Student: What surface does this nanobody cover on its target, a cytidyltransferase-like domain-containing protein from Pseudomonadota?

Target: MKKVITYGTFDLFHFGHLEILRRAKKLGEYLVVAISTDKFNEIKDKKCVYPFEHRINIVEAIKYVDEVIPENNWNQKRHDILKNEIDIFTMGNDWEGKFNDLTDICDVIYLPRTPNISATKIKLINNPLSKIRSFDEH

Starting nanobody: EVQLVESGGGLVQAGGSLGLSCSASGLTVSSYHMGWYRQAPGKQREFVARILRNGKIYYADTVKGRFTISRDNAKNTVYLQMNSLKPEDTAVYYCSSTNPYGDDYWGQGTLVTVSS

Backbone model:
Amino acid sequence: MKKVITYGTFDLFHFGHLEILRRAKKLGEYLVVAISTDKFNEIKDKKCVYPFEHRINIVEAIKYVDEVIPENNWNQKRHDILKNEIDIFTMGNDWEGKFNDLTDICDVIYLPRTPNISATKIKLINNPLSKIRSFDEH
Amino acid sequence: EVQLVESGGGLVQAGGSLGLSCSASGLTVSSYHMGWYRQAPGKQREFVARILRNGKIYYADTVKGRFTISRDNAKNTVYLQMNSLKPEDTAVYYCSSTNPYGDDYWGQGTLVTVSS
């Protein structure tokens, strides 16, 4: 069974999130999604509209997603890959090259994003006077 | 206190069948991803079967078609029915539980020996 992992915040779940999950699932047979906790997002100076519990329940309901795990810190990726027996690590290609140190333990693949859709844009459309830092695409 | 207790291990001849049970206390099996792993002497622990909290079921390729995972929510118990057993299935079998919040519990293991 080929296992895939991807990371993200997945706030204000939108079509771009769905497409990344679909493409990640197609790389293998079992998709693990690590979701940033509210505490980790606070450390990253990132505010979410939906709390961690809502974000995990939404993502776990997506048909491409098999398992959700929490992301609590920057340093857990190697541990997650080994513990979950991950064959493929994947992220959006705005992270291109940033995780190549993981190539000693798994395949690393960067996926194209759906253009012009992000949690930041959705937040600006719904509240154009607010400024929201975009960390959605780890 | 969470406890996972495996039972049903033993000695069985090749081609035979054996049923394992994992009785849980301190957690509700339907709220967790439940699974079976095994470890043969001198080998790494390997995945056998998993039943997700939403009911999806997965098997390792080496056991697919021979093993069946199930759960009984009323008894708070997870089962592994093992058919057409091979000497290569000889291992300590562990019950595991995880959830999206990072909880991760293991049982003590039960030994299965398949003689040729």

Tutor: It covers a patch of helix, strand and loop, where the target's hydrophobic F52, I56 and V68 lie among charged E60, D66, E67 and K83. Numbering runs sequentially along each chain, without an antibody scheme. All structures and binding outcomes here are computed, not measured.

Student: Call the best design so far the parent. Is K56S, in CDR2, better, worse or the same?

Tutor: Far worse, by prediction. The binder's K56 hydrogen-bonds to the backbone of target K63. Serine probably cannot reach that far, and the variant has no reliable pose.

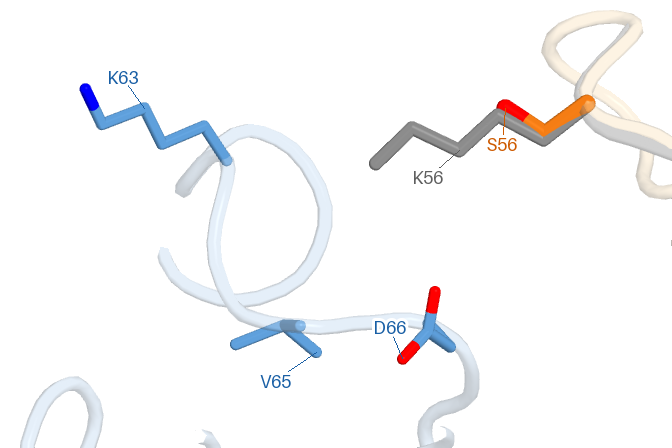
K56S laid onto the parent's pose near target K63, V65 and D66, with the old side chain gray, the new orange and target residues blue. Each close-up shows one of several predicted models, with close polar atoms joined by dashes; only those that persist from model to model count as bonds in the text.

Student: Where does Y101I, in CDR3, land relative to the parent?

Tutor: Far below it in the predictions. Y101 rests against target helix residues F52 and I56. No convincing complex forms with isoleucine, suggesting that hydrophobicity alone cannot replace the broad ring.

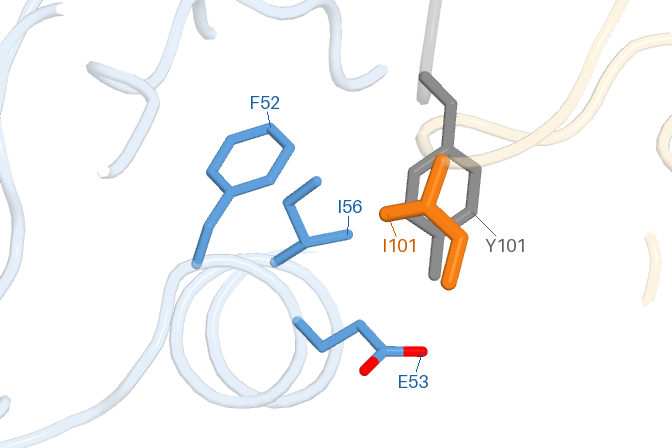
Y101I beside target F52, E53 and I56.

Student: Do R53G and P100Y together compromise recognition?

Tutor: Yes, predicted recognition suffers badly. In the parent, CDR2's R53 forms a salt bridge with target E60, and CDR3's P100 sits against target I56 and V68. The variant's placement is uncertain, and either substitution could be responsible.

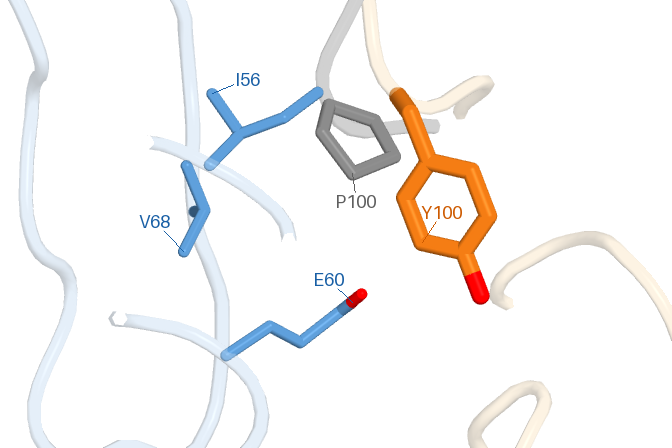
P100Y laid onto the parent's pose near target I56, E60 and V68.

Student: Does K56Y with Y101I outperform the parent?

Tutor: No, it is predicted to underperform severely, again without a dependable pose. Y101I does that alone, so we learn little about tyrosine as a replacement for the binder's K56.

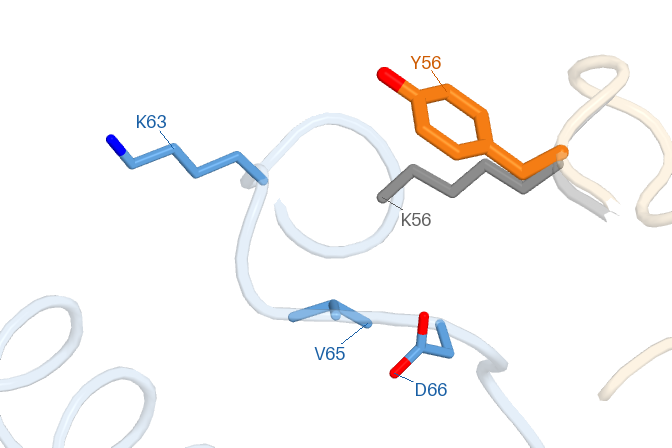
K56Y laid onto the parent's pose near target K63, V65 and D66.

Student: Is D103N with D104E, in CDR3, better, worse or the same?

Tutor: Better, as modelled, and both carry forward. Position 103 has no lasting target contact either way. E104 keeps the salt bridge to target K83, and Y101 gains contact with target E53. Glutamate's reach may help, as may shedding a negative charge near an acidic surface, but the effects cannot be separated.

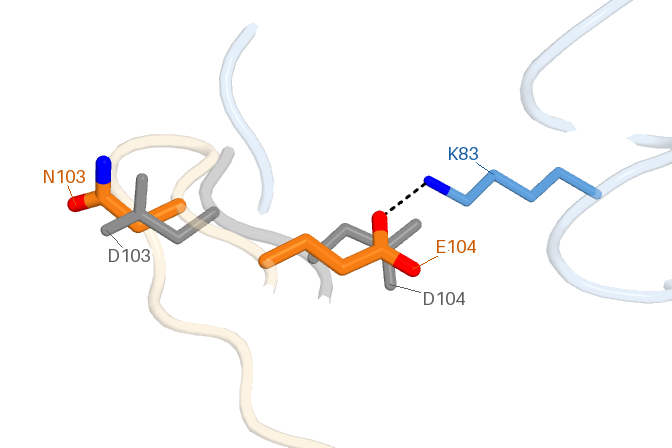
D104E and D103N with target K83.

Student: Where does R53V with P100K land?

Tutor: Below the parent in predicted binding. Valine loses R53's packing and salt bridge with target E60. K100 takes up a bridge to E60, hydrogen-bonds to target N57 and still touches I56 and V68. The binder's Y101 and D61 gain hydrogen bonds, but Y101 leaves target I56. The new polar contacts apparently do not cover the losses.

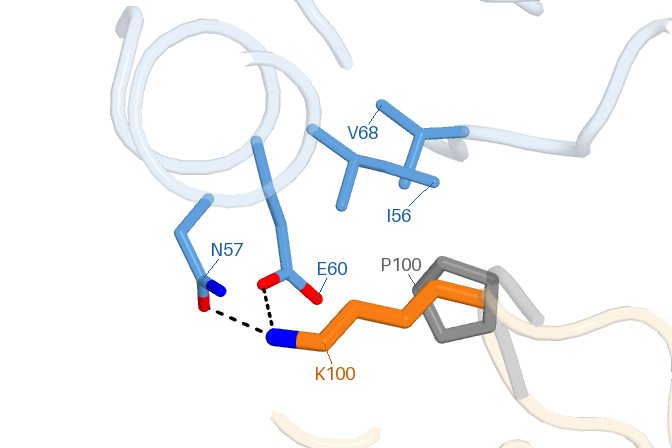
P100K among target I56, N57, E60 and V68.

Student: Does Y101V compromise recognition?

Tutor: Yes, the prediction is weaker. Tyrosine spans target F52, E53 and I56, whereas valine reaches only F52. As with isoleucine, a branched side chain seems too small to cover this helix face.

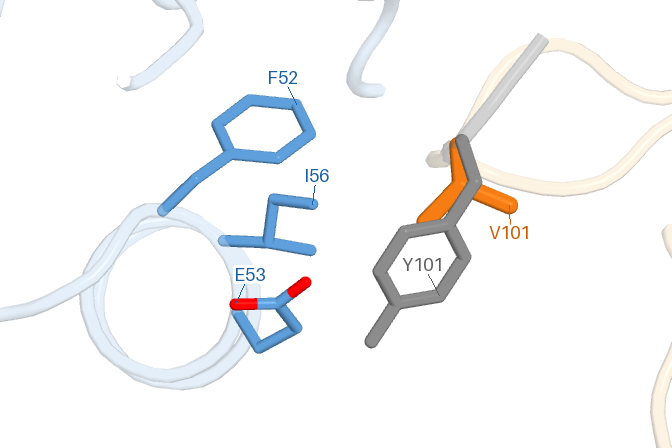
Y101V beside target F52, E53 and I56.

Student: Does N54S in CDR2 with T98S in CDR3 outperform the parent?

Tutor: Yes, it is predicted to, and both stay. Position 54 makes no consistent target contact, and 98 only grazes target E67, before and after. The binder's Y58 gains packing against target D66, while Y101 loses it against E53. These contacts do not clearly explain the gain.

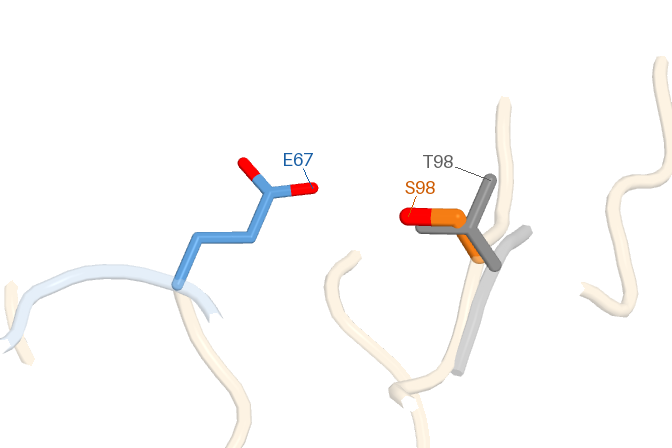
T98S near target E67.

Student: Is Y58F, in CDR2, better, worse or the same?

Tutor: Better in the models, so it joins the parent. Phenylalanine keeps the ring against target M1, Y30 and D66 but gives up the hydrogen bond to D66. Meanwhile, the binder's K56 gains one to the backbone of target V65. The hydroxyl appears dispensable, and removing it may let that lysine settle.

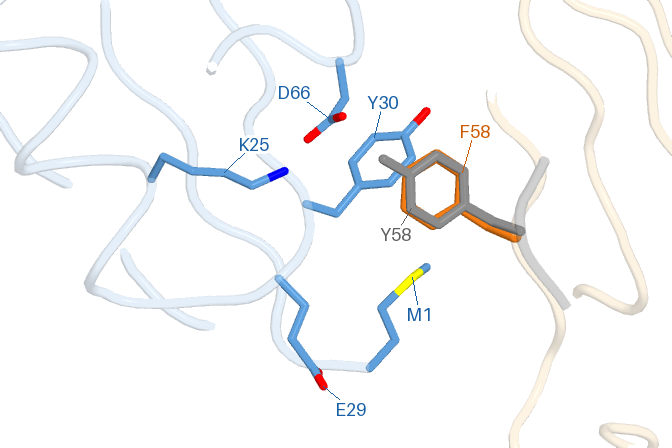
Y58F among target M1, K25, E29, Y30 and D66.

Student: Where does P100V land?

Tutor: Far below the parent, by prediction. Valine still touches target I56 and V68, and the binder's R53 gains a hydrogen bond to target N57, but Y101 comes off I56. Proline's constrained backbone may be what positions the neighboring tyrosine.

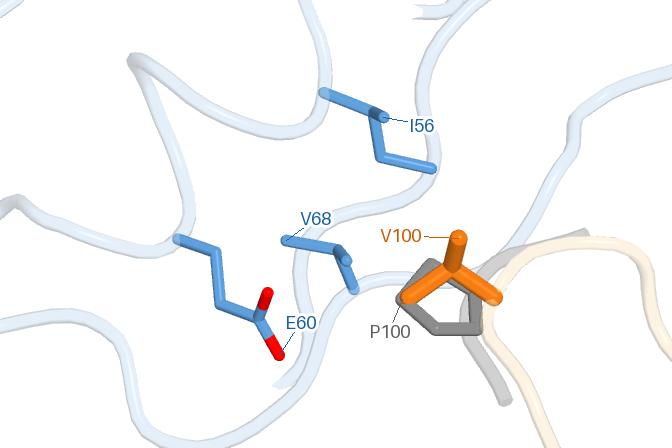
P100V near target I56, E60 and V68.

Student: Do L52N and S98L compromise recognition?

Tutor: Yes, severely in the prediction, which finds no trustworthy pose. CDR2's L52 normally lies against target Y30 and D66, while S98 just brushes E67. Asparagine may be too polar or leucine too bulky, and this trial cannot tell which.

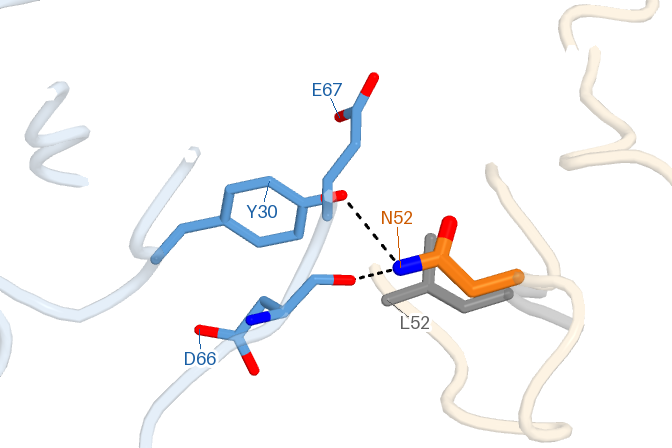
L52N near target Y30, D66 and E67.

Student: Does R53K with E104S outperform the parent?

Tutor: No, its predicted binding is far poorer. Lysine keeps the salt bridge to target E60 but not arginine's packing, and serine loses the bridge to target K83. The binder's K56 also loses its bond to V65, although R50 gains one to target Y30. Either substitution could account for the drop.

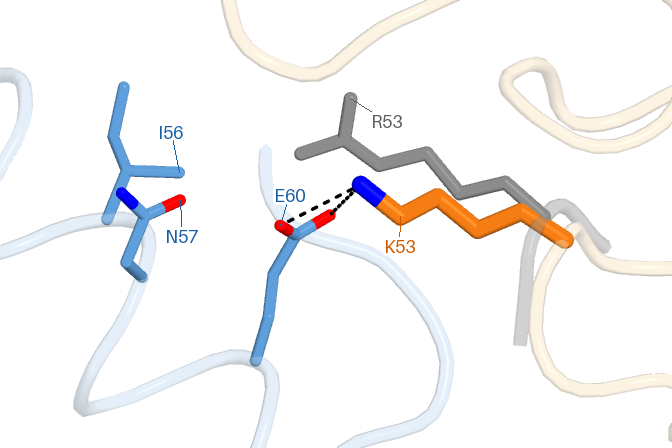
R53K near target I56, N57 and E60.

Student: Is H33N, in CDR1, better, worse or the same?

Tutor: Better, as computed, and it is kept. Histidine presses against target E67, whereas asparagine hardly reaches it. No new contact explains this, though a smaller residue might ease crowding where the binder's R50 pairs with E67.

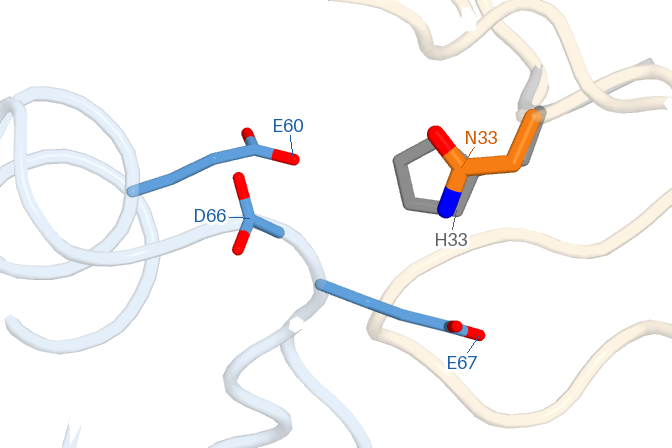
H33N near target E60, D66 and E67.

Student: Where does R53Y land?

Tutor: Far below the parent in the models. Tyrosine still lies against target E60 and hydrogen-bonds to it, but the salt bridge is gone, and the binder's L52 loses target Y30. A neutral hydrogen bond seems a poor replacement for the charge pair.

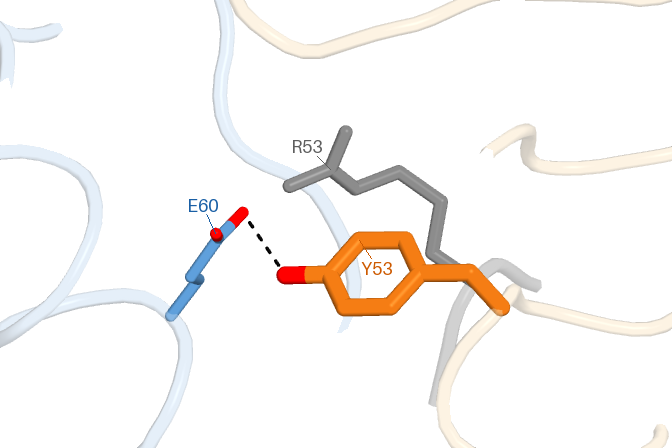
R53Y beside target E60.

Student: Do F58I and P100R compromise recognition?

Tutor: Yes, predicted recognition falls sharply, leaving the pose unresolved. The pair removes both the ring against target M1, Y30 and D66 and the proline against I56 and V68, so neither substitution can be singled out.

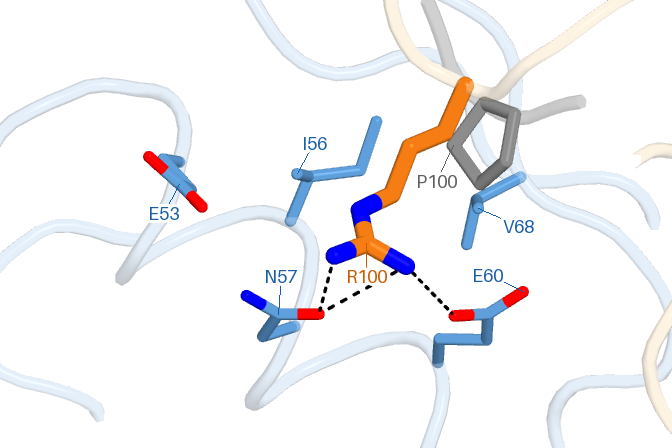
P100R near target E53, I56, N57, E60 and V68.

Student: Does P100K alone outperform the parent?

Tutor: No, it is predicted to be far worse. Lysine keeps contact with target I56 and V68 and adds a hydrogen bond to N57 and a salt bridge to E60. Y101 gains packing and a hydrogen bond with target E53 but loses I56. Valine at 100 costs that same contact, supporting the idea that proline holds the loop in shape.

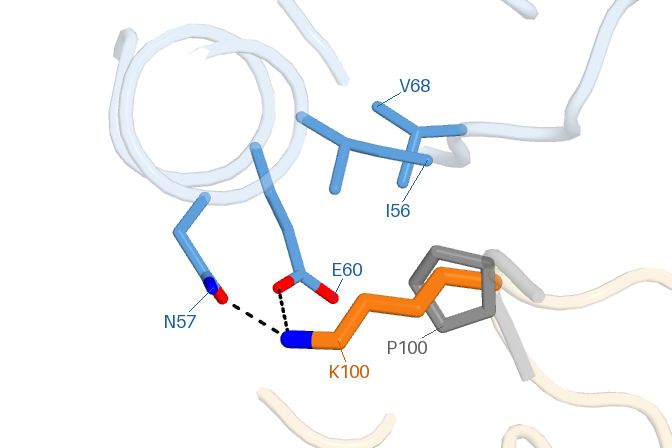
P100K among target I56, N57, E60 and V68.

Student: Which design is best overall?

Tutor: The one carrying H33N, N54S, Y58F, T98S, D103N and D104E. Its interface is confidently modelled, and its predicted binding is far better than at the start.

Final nanobody: EVQLVESGGGLVQAGGSLGLSCSASGLTVSSYNMGWYRQAPGKQREFVARILRSGKIFYADTVKGRFTISRDNAKNTVYLQMNSLKPEDTAVYYCSSSNPYGNEYWGQGTLVTVSS

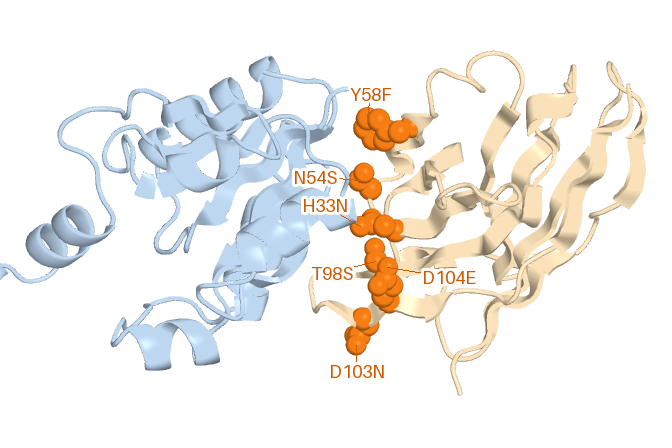
The whole final complex, with the target pale blue, the binder pale orange and side chains that differ from the start as orange spheres.

Student: What does this target want from a binder?

Tutor: The predictions favor proline at 100 against target I56 and V68, followed by tyrosine at 101 across F52 and I56. At 58 they prefer phenylalanine to tyrosine against target M1, Y30 and D66, with the binder's L52 packing alongside.

Around these, they favor complementary charges: binder R53 with target E60, and a long lysine at 56 reaching the K63 backbone and D66, despite the target's positive K25 nearby. Binder R50 with E67 and E104 with K83 complete the pattern, though neither is tested alone. Asparagine suits position 33, while the serines at 54 and 98 and asparagine at 103 are supported only as parts of paired substitutions.

The predictions argue against shortening K56, removing R53's charge, shrinking Y101 or replacing P100, even when the replacement adds polar contacts.